# Editing a minibinder against an archaeal HEPN domain-containing protein

The target is a HEPN domain-containing protein from Archaea.

Target sequence: MSYEELDILRRRAEAFLRNSKRLLEEGEADLAMFSMEQYCQLILKYKLLLLRGFYPKTHSLRRLIRTLGEVRPEVLKLVNDVKNLHYIAKLEEAYISSRYAPIQYEVEEAKDVYKFIEEVFKPLVEPI

Starting binder sequence: KRIELSKSINDFLGPDDLDILDYLFNAGDDEEDQEISRFWFFAYYRSLARRARRNGVSVDDSDLKLFF

Backbone model:
């Protein structure tokens, strides 16, 4: 395990989350949604690398969460609680929207997702 | 592999912006993920260009061609 690889994953995840807040302030809802998805993806990969020495080569948040849940079951609340699963699915949608006609999110909708990340996602993932 | 930006926009961007652009330019484990990352790289660059223009920084449309 390389400390450089861990630092890169964590640093990039944090950069995406900081930038998502700035993008919301600028009204860039779609890009903010993407940036929040990237934060979630990279921080989950960071925790998996930290705890298991490798992570699955996937962009599926559900797969990453279920894999992390094998060693930290408390994180499974993100996919077993229907309200939380709704936010996870919305983030996954935002990532892949480039392959279809782009979905346009409302700024208030994206702010709600940001609140979910701060109040639900981070408290479940960050302590690991 | 490496991005080249005009001096004016490069000097305007903060370290988070540069790190995000560099990551998206190089990201993707397969062709599908590379296509998605390319789309979002372009979207990010355009958003940063809009911010730069709001702040009086000259942004040349030819800068976008360097990434495609």
């Amino acid at each position: 395990m390389s400390y450089e690889e861990l630092d890169i994953l964590r640093r990039r995840a944090e950069a995406f989350l900081r930038n998502s807040k700035r993008l919301l302030e600028e009204g860039e809802a779609d890009l903010a949604m993407f940036s929040m998805e990237q934060y979630c993806q990279l921080i989950l990969k960071y925790k998996l690398l930290l705890l298991r020495g490798f992570y699955p080569k996937t962009h599926s948040l559900r797969r990453l969460i279920r894999t992390l849940g094998e060693v930290r079951p408390e994180v499974l609340k993100l996919v077993n609680d229907v309200k939380n699963l709704h936010y996870i699915a919305k983030l996954e949608e935002a990532y892949i929207s480039s392959r279809y006609a782009p979905i346009q999110y409302e700024v208030e909708e994206a702010k709600d997702v940001y609140k979910f990340i701060e109040e639900v996602f981070k408290p479940l993932v960050e302590p690991i | 592999k490496r991005i080249e930006l005009s001096k004016s926009i490069n000097d305007f961007l903060g370290p988070d912006d540069l790190d995000i652009l560099d990551y998206l330019f190089n990201a993707g484990d397969d062709e599908e993920d590379q296509e998605i990352s390319r789309f979002w790289f372009f979207a990010y660059y355009r958003s940063l260009a809009r911010r730069a223009r709001r702040n009086g920084v000259s942004v040349d449309d030819s800068d976008l061609k360097l990434f495609f």

All structures and changes in binding described here are computed predictions, not laboratory measurements.

1. I36T, in the binder's third helix, is predicted to leave affinity essentially unchanged. Isoleucine rests against target Y95 and R99, while threonine keeps the Y95 contact and hydrogen-bonds to R99. A polar contact apparently substitutes for a nonpolar one, and the starting binder remains the parent sequence.

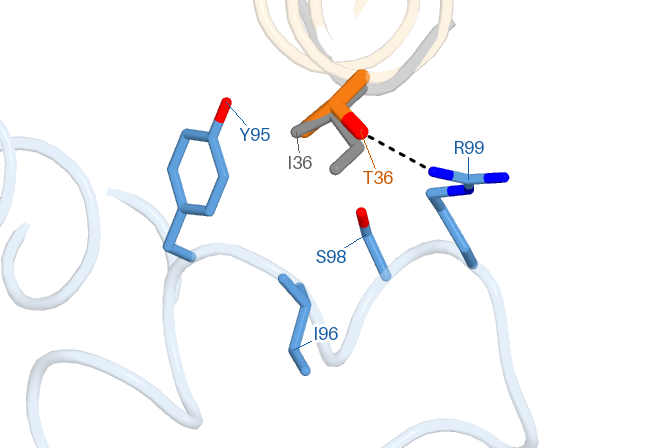
I36T near target Y95 and R99, with the old side chain gray, the new one orange and target residues blue. Each close-up shows one of several predicted models, with close polar atoms joined by dashes; some don't hold up in repeat predictions, and the text doesn't count them.

2. A43R, also in helix 3, is predicted to stabilize the complex. Alanine only grazes target L31, and arginine only grazes D30 and L31. Elsewhere, binder D29 meets target K57 and binder D33 hydrogen-bonds to target Y95, while binder R51 loses its salt bridge to target E26. A positive charge may suit the nearby acidic D30, though the direct contacts explain little. A43R enters the parent sequence.

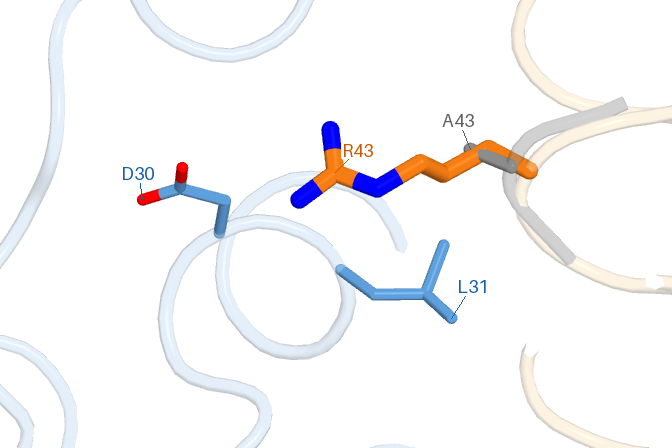
A43R beside target D30 and L31.

3. W40L with R43E brings a large predicted loss. The helix 3 tryptophan lies against target D30, L31 and F34 and hydrogen-bonds to the Y95 backbone; leucine retains only F34. Glutamate brushes target L31, probably putting negative charge near D30, and binder D19, D29 and D33 also lose interactions. Either edit could be responsible, and neither is kept.

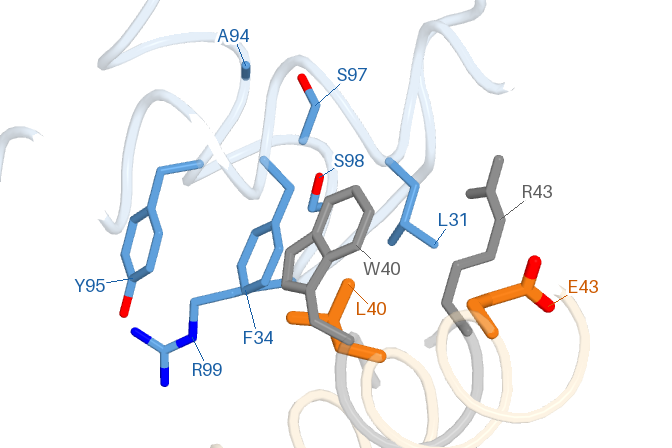
W40L and R43E with target L31, F34 and Y95.

4. Together, D29Q and R50Y are expected to reduce affinity sharply, and both are dropped. Position 29, in a binder loop, touches target K57 with either side chain, although glutamine lacks the complementary charge. In helix 3, tyrosine gives up R50's salt bridge to target E28 and finds no stable partner. Binder R43 picks up E28, but removing either original charge may still be costly.

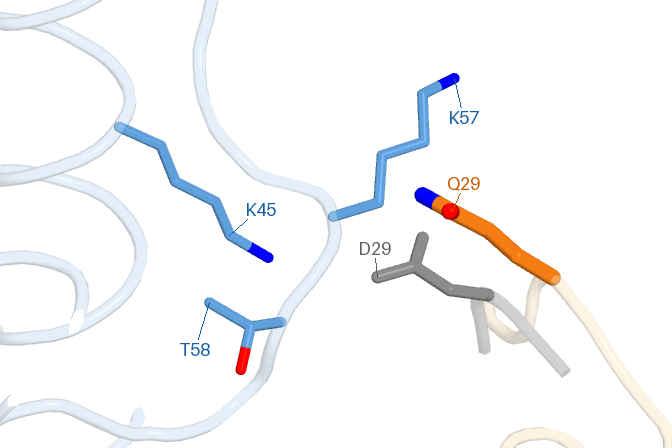
D29Q near target K45, K57 and T58.

5. Y23G, in helix 2, makes little predicted difference and is not carried forward. The ring covers target R12, F16 and L42, whereas glycine scarcely reaches R12. Binder D19 adds a backbone hydrogen bond with R12, but the contacts do not really explain why so much packing is dispensable.

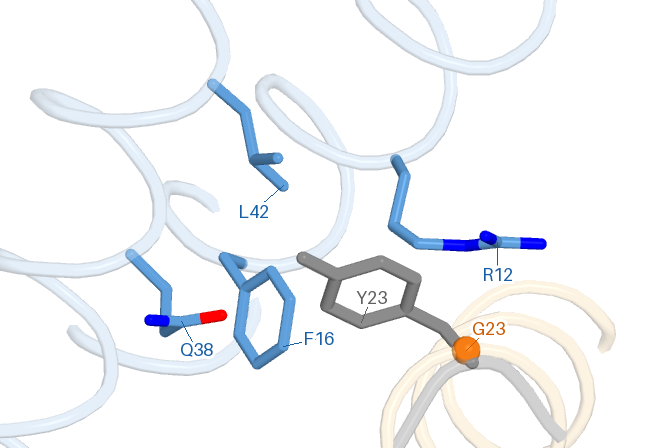
Y23G with target R12, F16 and L42.

6. The design with D33T and F39T, both in helix 3, is predicted to match the parent sequence, which stands. T33 loses aspartate's hydrogen bonds to target H59 and Y95, while T39 still meets target S98. Binder R51 regains its salt bridge to target E26, possibly offsetting the missing bonds.

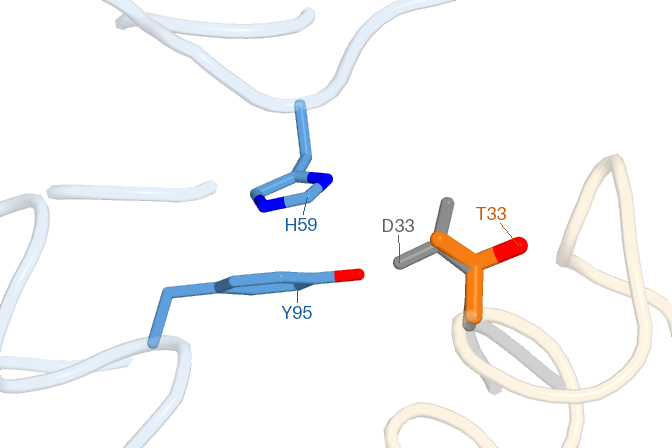
D33T beside target H59 and Y95.

7. Combining D33E and W40E leaves expected affinity about level, so the pair is set aside. E33 hydrogen-bonds to target H59 but not Y95. E40 gives up tryptophan's contacts with target D30, L31 and Y95, yet keeps F34 and hydrogen-bonds to S98, while binder R43 settles against D30. Tryptophan therefore seems replaceable, perhaps when a new polar contact compensates.

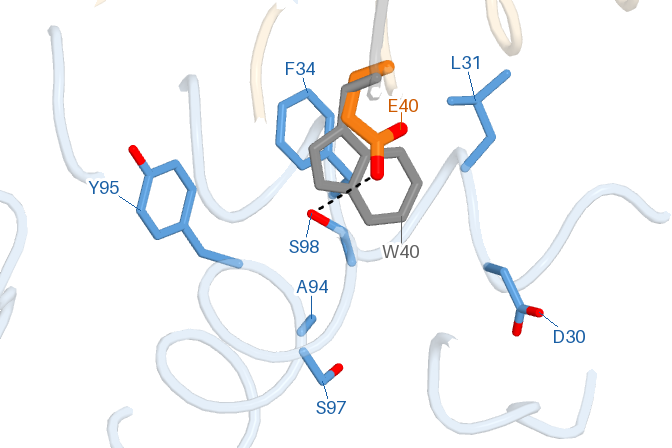
W40E among target L31, F34, Y95 and S98.

8. For E35Q, in helix 3, the prediction is no real change. A salt bridge to target R99 becomes a hydrogen bond, and binder D33 moves against target H59. A neutral polar partner seems sufficient for R99, though the parent sequence keeps E35.

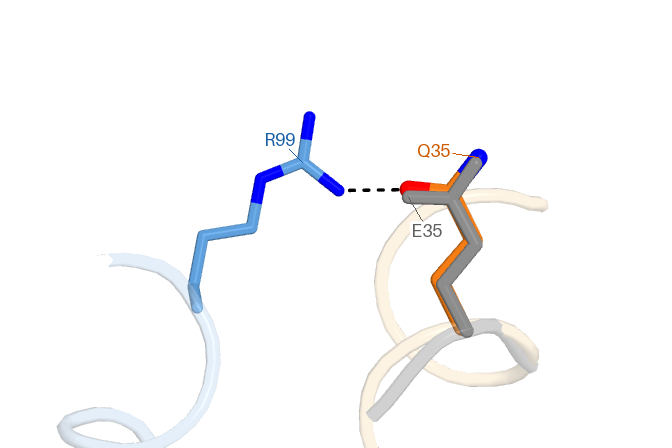
E35Q next to target R99.

9. I20W is predicted to destabilize the complex severely and is rejected. From helix 2, isoleucine fits against target A15, F16 and N19, while tryptophan contacts only N19. Binder D19 and D22 also lose salt bridges to target R11 and R12, respectively. The indole is probably too bulky for this spot and disturbs the neighboring stretch of helix.

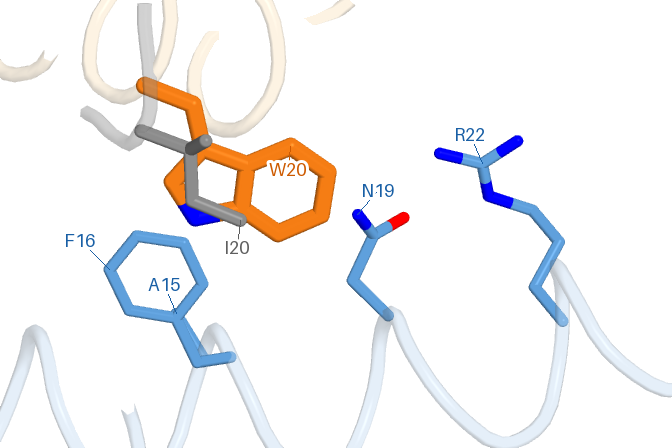
I20W with target A15, F16 and N19.

10. R51L, in helix 3, yields neither a predicted gain nor a loss and is not adopted. Arginine lies against target R22, like charge beside like, whereas leucine leans on target E26. Binder D17 adds a hydrogen bond to target N19. Relieving the repulsion apparently counts for little.

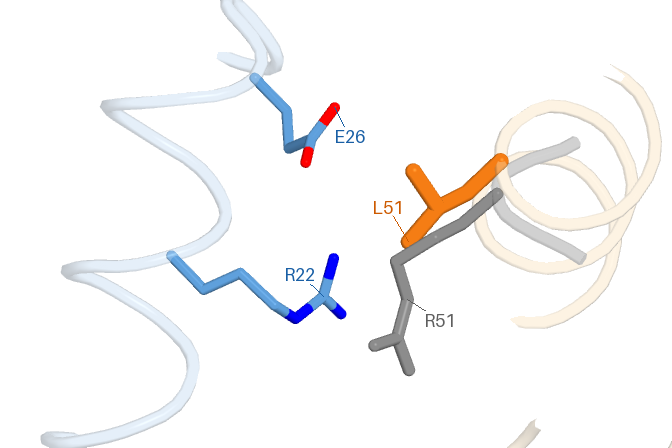
R51L near target R22 and E26.

11. Pairing D16N with E35D is expected to reduce affinity, and neither is retained. In helix 2, N16 stays against target A15 but loses the salt bridge to R18, while the shorter D35 still pairs with target R99. Binder I20, D22 and D29 lose contacts too. The missing charge at 16 is a plausible cause, though it is not tested alone.

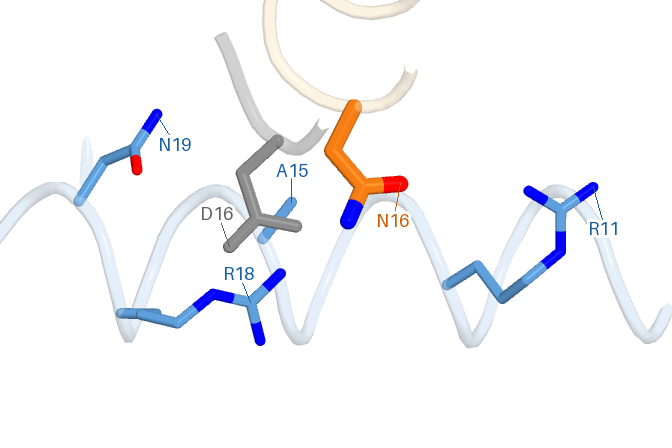
D16N beside target A15 and R18.

12. R54F is predicted to leave the complex about as stable as before, so R54 stays. Phenylalanine forfeits this helix 3 position's salt bridge to target E26, and binder Y44 loses contact with target F16, F34 and S35. A new salt bridge from binder E32 to target R99 may partly compensate.

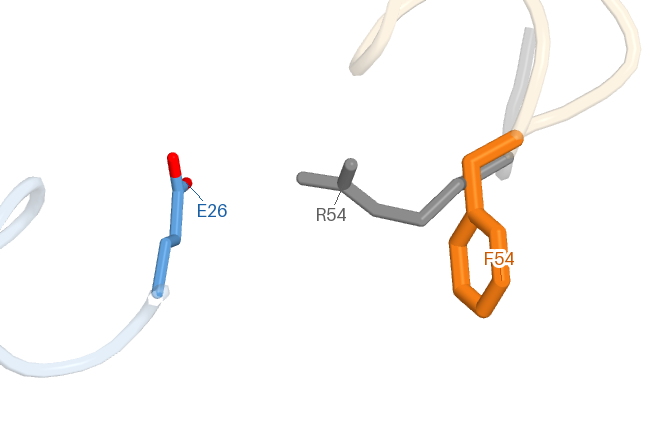
R54F with target E26.

13. With R43I and S47K, expected affinity hardly moves. Isoleucine sits on target L31. A turn along helix 3, lysine replaces serine's hydrogen bond to target E28 with salt bridges to E26 and E28, and lies along L23 and L31. Binder R51 gains a bridge to E26 as R54 loses one, suggesting that this acidic patch already has enough partners. The parent sequence is unchanged.

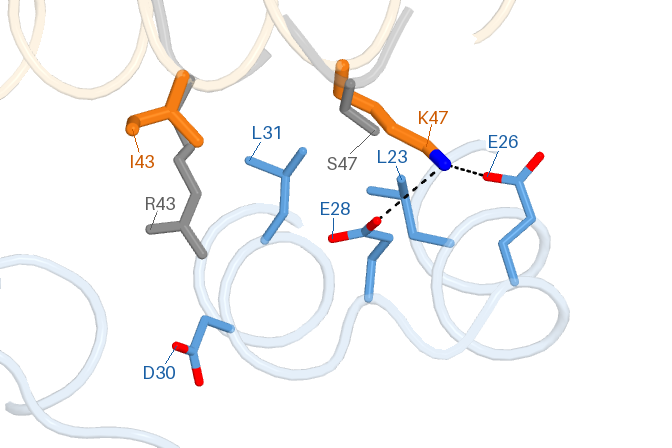
S47K and R43I with target L23, E26, E28 and L31.

14. F39W has no appreciable predicted effect and is not kept. Both rings rest on target S98, and the larger one finds no additional partner, so its extra surface seems to go unused.

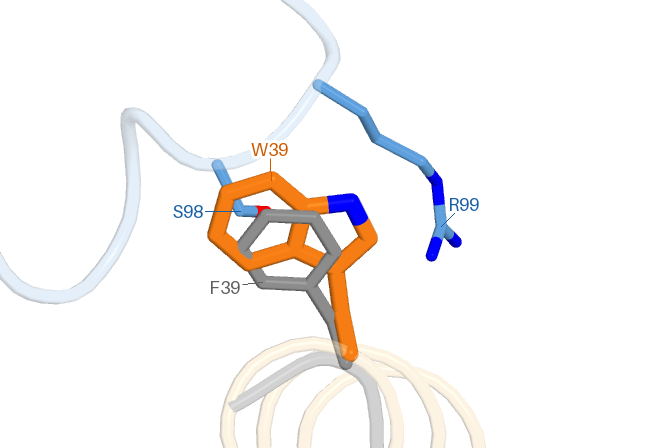
F39W near target S98 and R99.

15. Combining D33E and Y44Q is expected to enhance affinity. In helix 3, tyrosine contacts target F16, L23, L31 and F34 and hydrogen-bonds to S35; glutamine keeps L31 and hydrogen-bonds to N19 instead. E33 holds target H59 but releases Y95, and binder D29 leaves target K57. The smaller amide may seat more easily, but the reduced packing offers no clear explanation, and neither edit is tested alone. Both join A43R in the parent sequence.

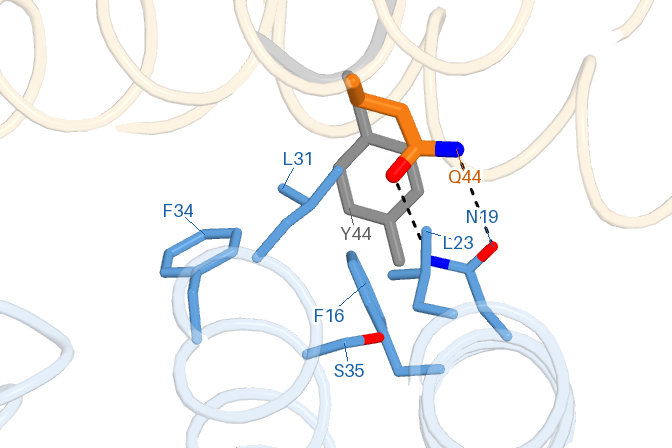
Y44Q among target F16, N19, L31 and S35.

16. F39Y with R51I is predicted to be neutral against the new parent sequence, which stays in place. Tyrosine reaches target R99 as well as S98. Isoleucine avoids target R22 but trades the salt bridge to E26 for simple contact. Binder W40 gains interactions with target S97 while binder Q44 leaves target L31, so the changes may cancel.

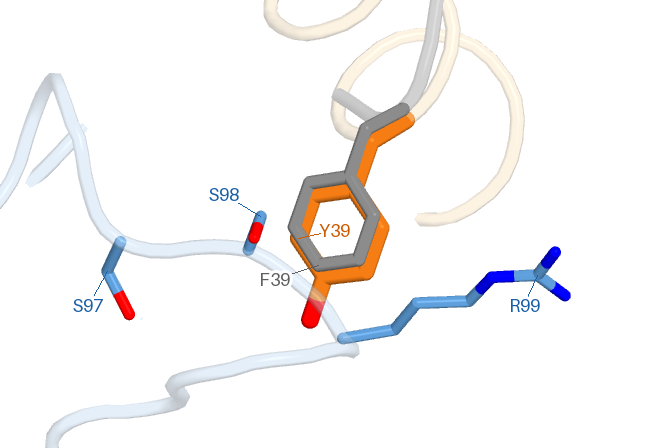
F39Y with target S97, S98 and R99.

17. F39Y alone leaves predicted affinity much the same and is not adopted. Tyrosine again adds target R99 to the S98 contact without evident benefit, which suggests that R51I was also close to neutral in the previous design.

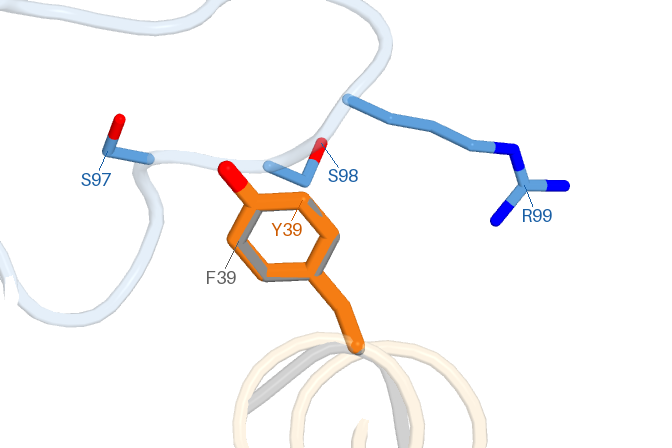
F39Y beside target S97, S98 and R99.

18. D17N with F39M produces a large predicted loss, and both are discarded. In the parent sequence, D17 in helix 2 forms a salt bridge with target R22, and F39 touches target S98. The edited binder cannot be placed reliably, so its contacts are unknown. Since position 39 tolerates several other side chains, suspicion falls on the lost charge at 17, though methionine cannot be excluded.

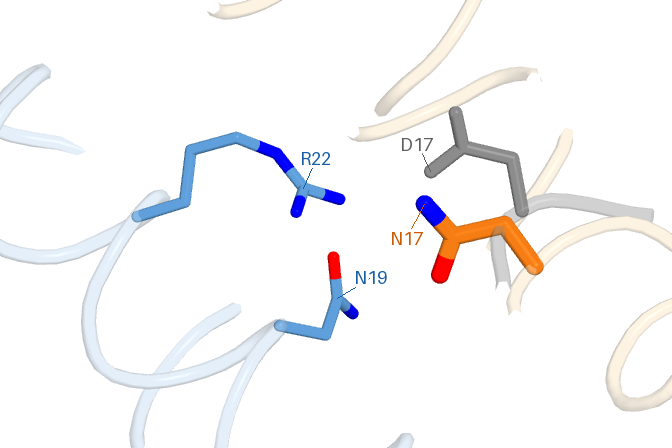
D17N near target N19 and R22.

19. R50K is expected to preserve affinity without enhancing it. Lysine maintains the salt bridge to target E28, which tyrosine could not, suggesting that positive charge matters more here than arginine's shape. The parent sequence keeps R50.

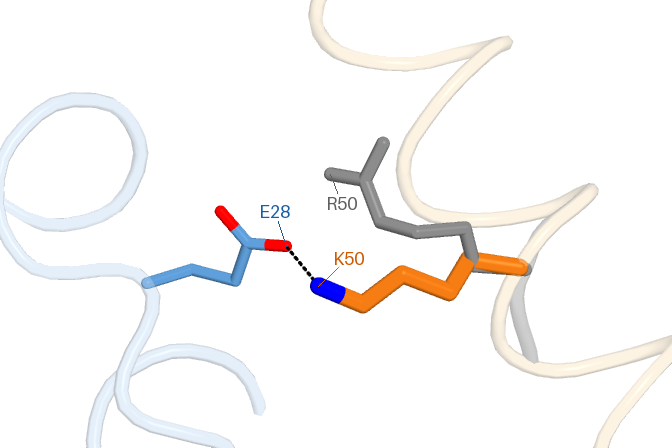
R50K next to target E28.

The best design overall is design 15, which carries D33E, A43R and Y44Q and shows a large predicted gain over the start, with a confidently modelled interface.

Final binder sequence: KRIELSKSINDFLGPDDLDILDYLFNAGDDEEEQEISRFWFFRQYRSLARRARRNGVSVDDSDLKLFF

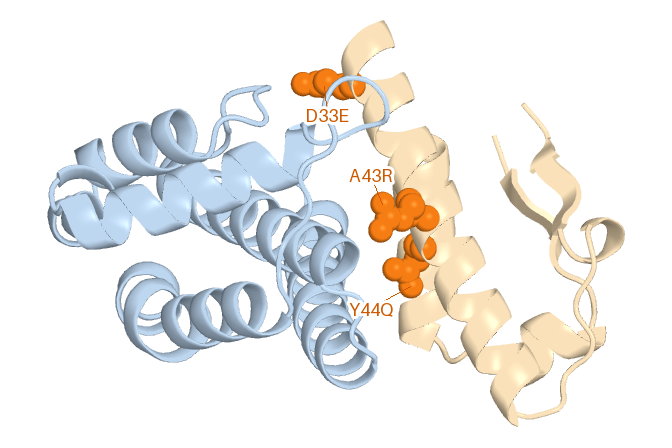
The final complex, with the target pale blue, the binder pale orange and the side chains changed by D33E, A43R and Y44Q as orange spheres.

On binder helix 2, the predictions favor a compact hydrophobic residue flanked by acids. I20 fits against target A15, F16 and N19, with binder L24 nearby on target F16 and F34. Binder D16, D17 and D19 pair with target R18, R22 and R12, respectively.

On helix 3, they favor arginine at 43, near target D30, and the combination of E33 and Q44, which hydrogen-bond to target H59 and N19. Position 40 appears to suit a side chain that both contacts target F34 and makes a hydrogen bond, and position 50 a positive charge facing target E28. Binder positions 23, 35, 36, 39, 47, 51 and 54 each accept at least one substitution with little predicted effect, and extra contacts there bring no evident reward.

The clearest thing to avoid is tryptophan's bulk at binder position 20. The predictions also lean against neutralizing D16 or D17, combining leucine at 40 with an acid at 43, and removing the charges at 29 and 50, although these warnings all rest on paired edits.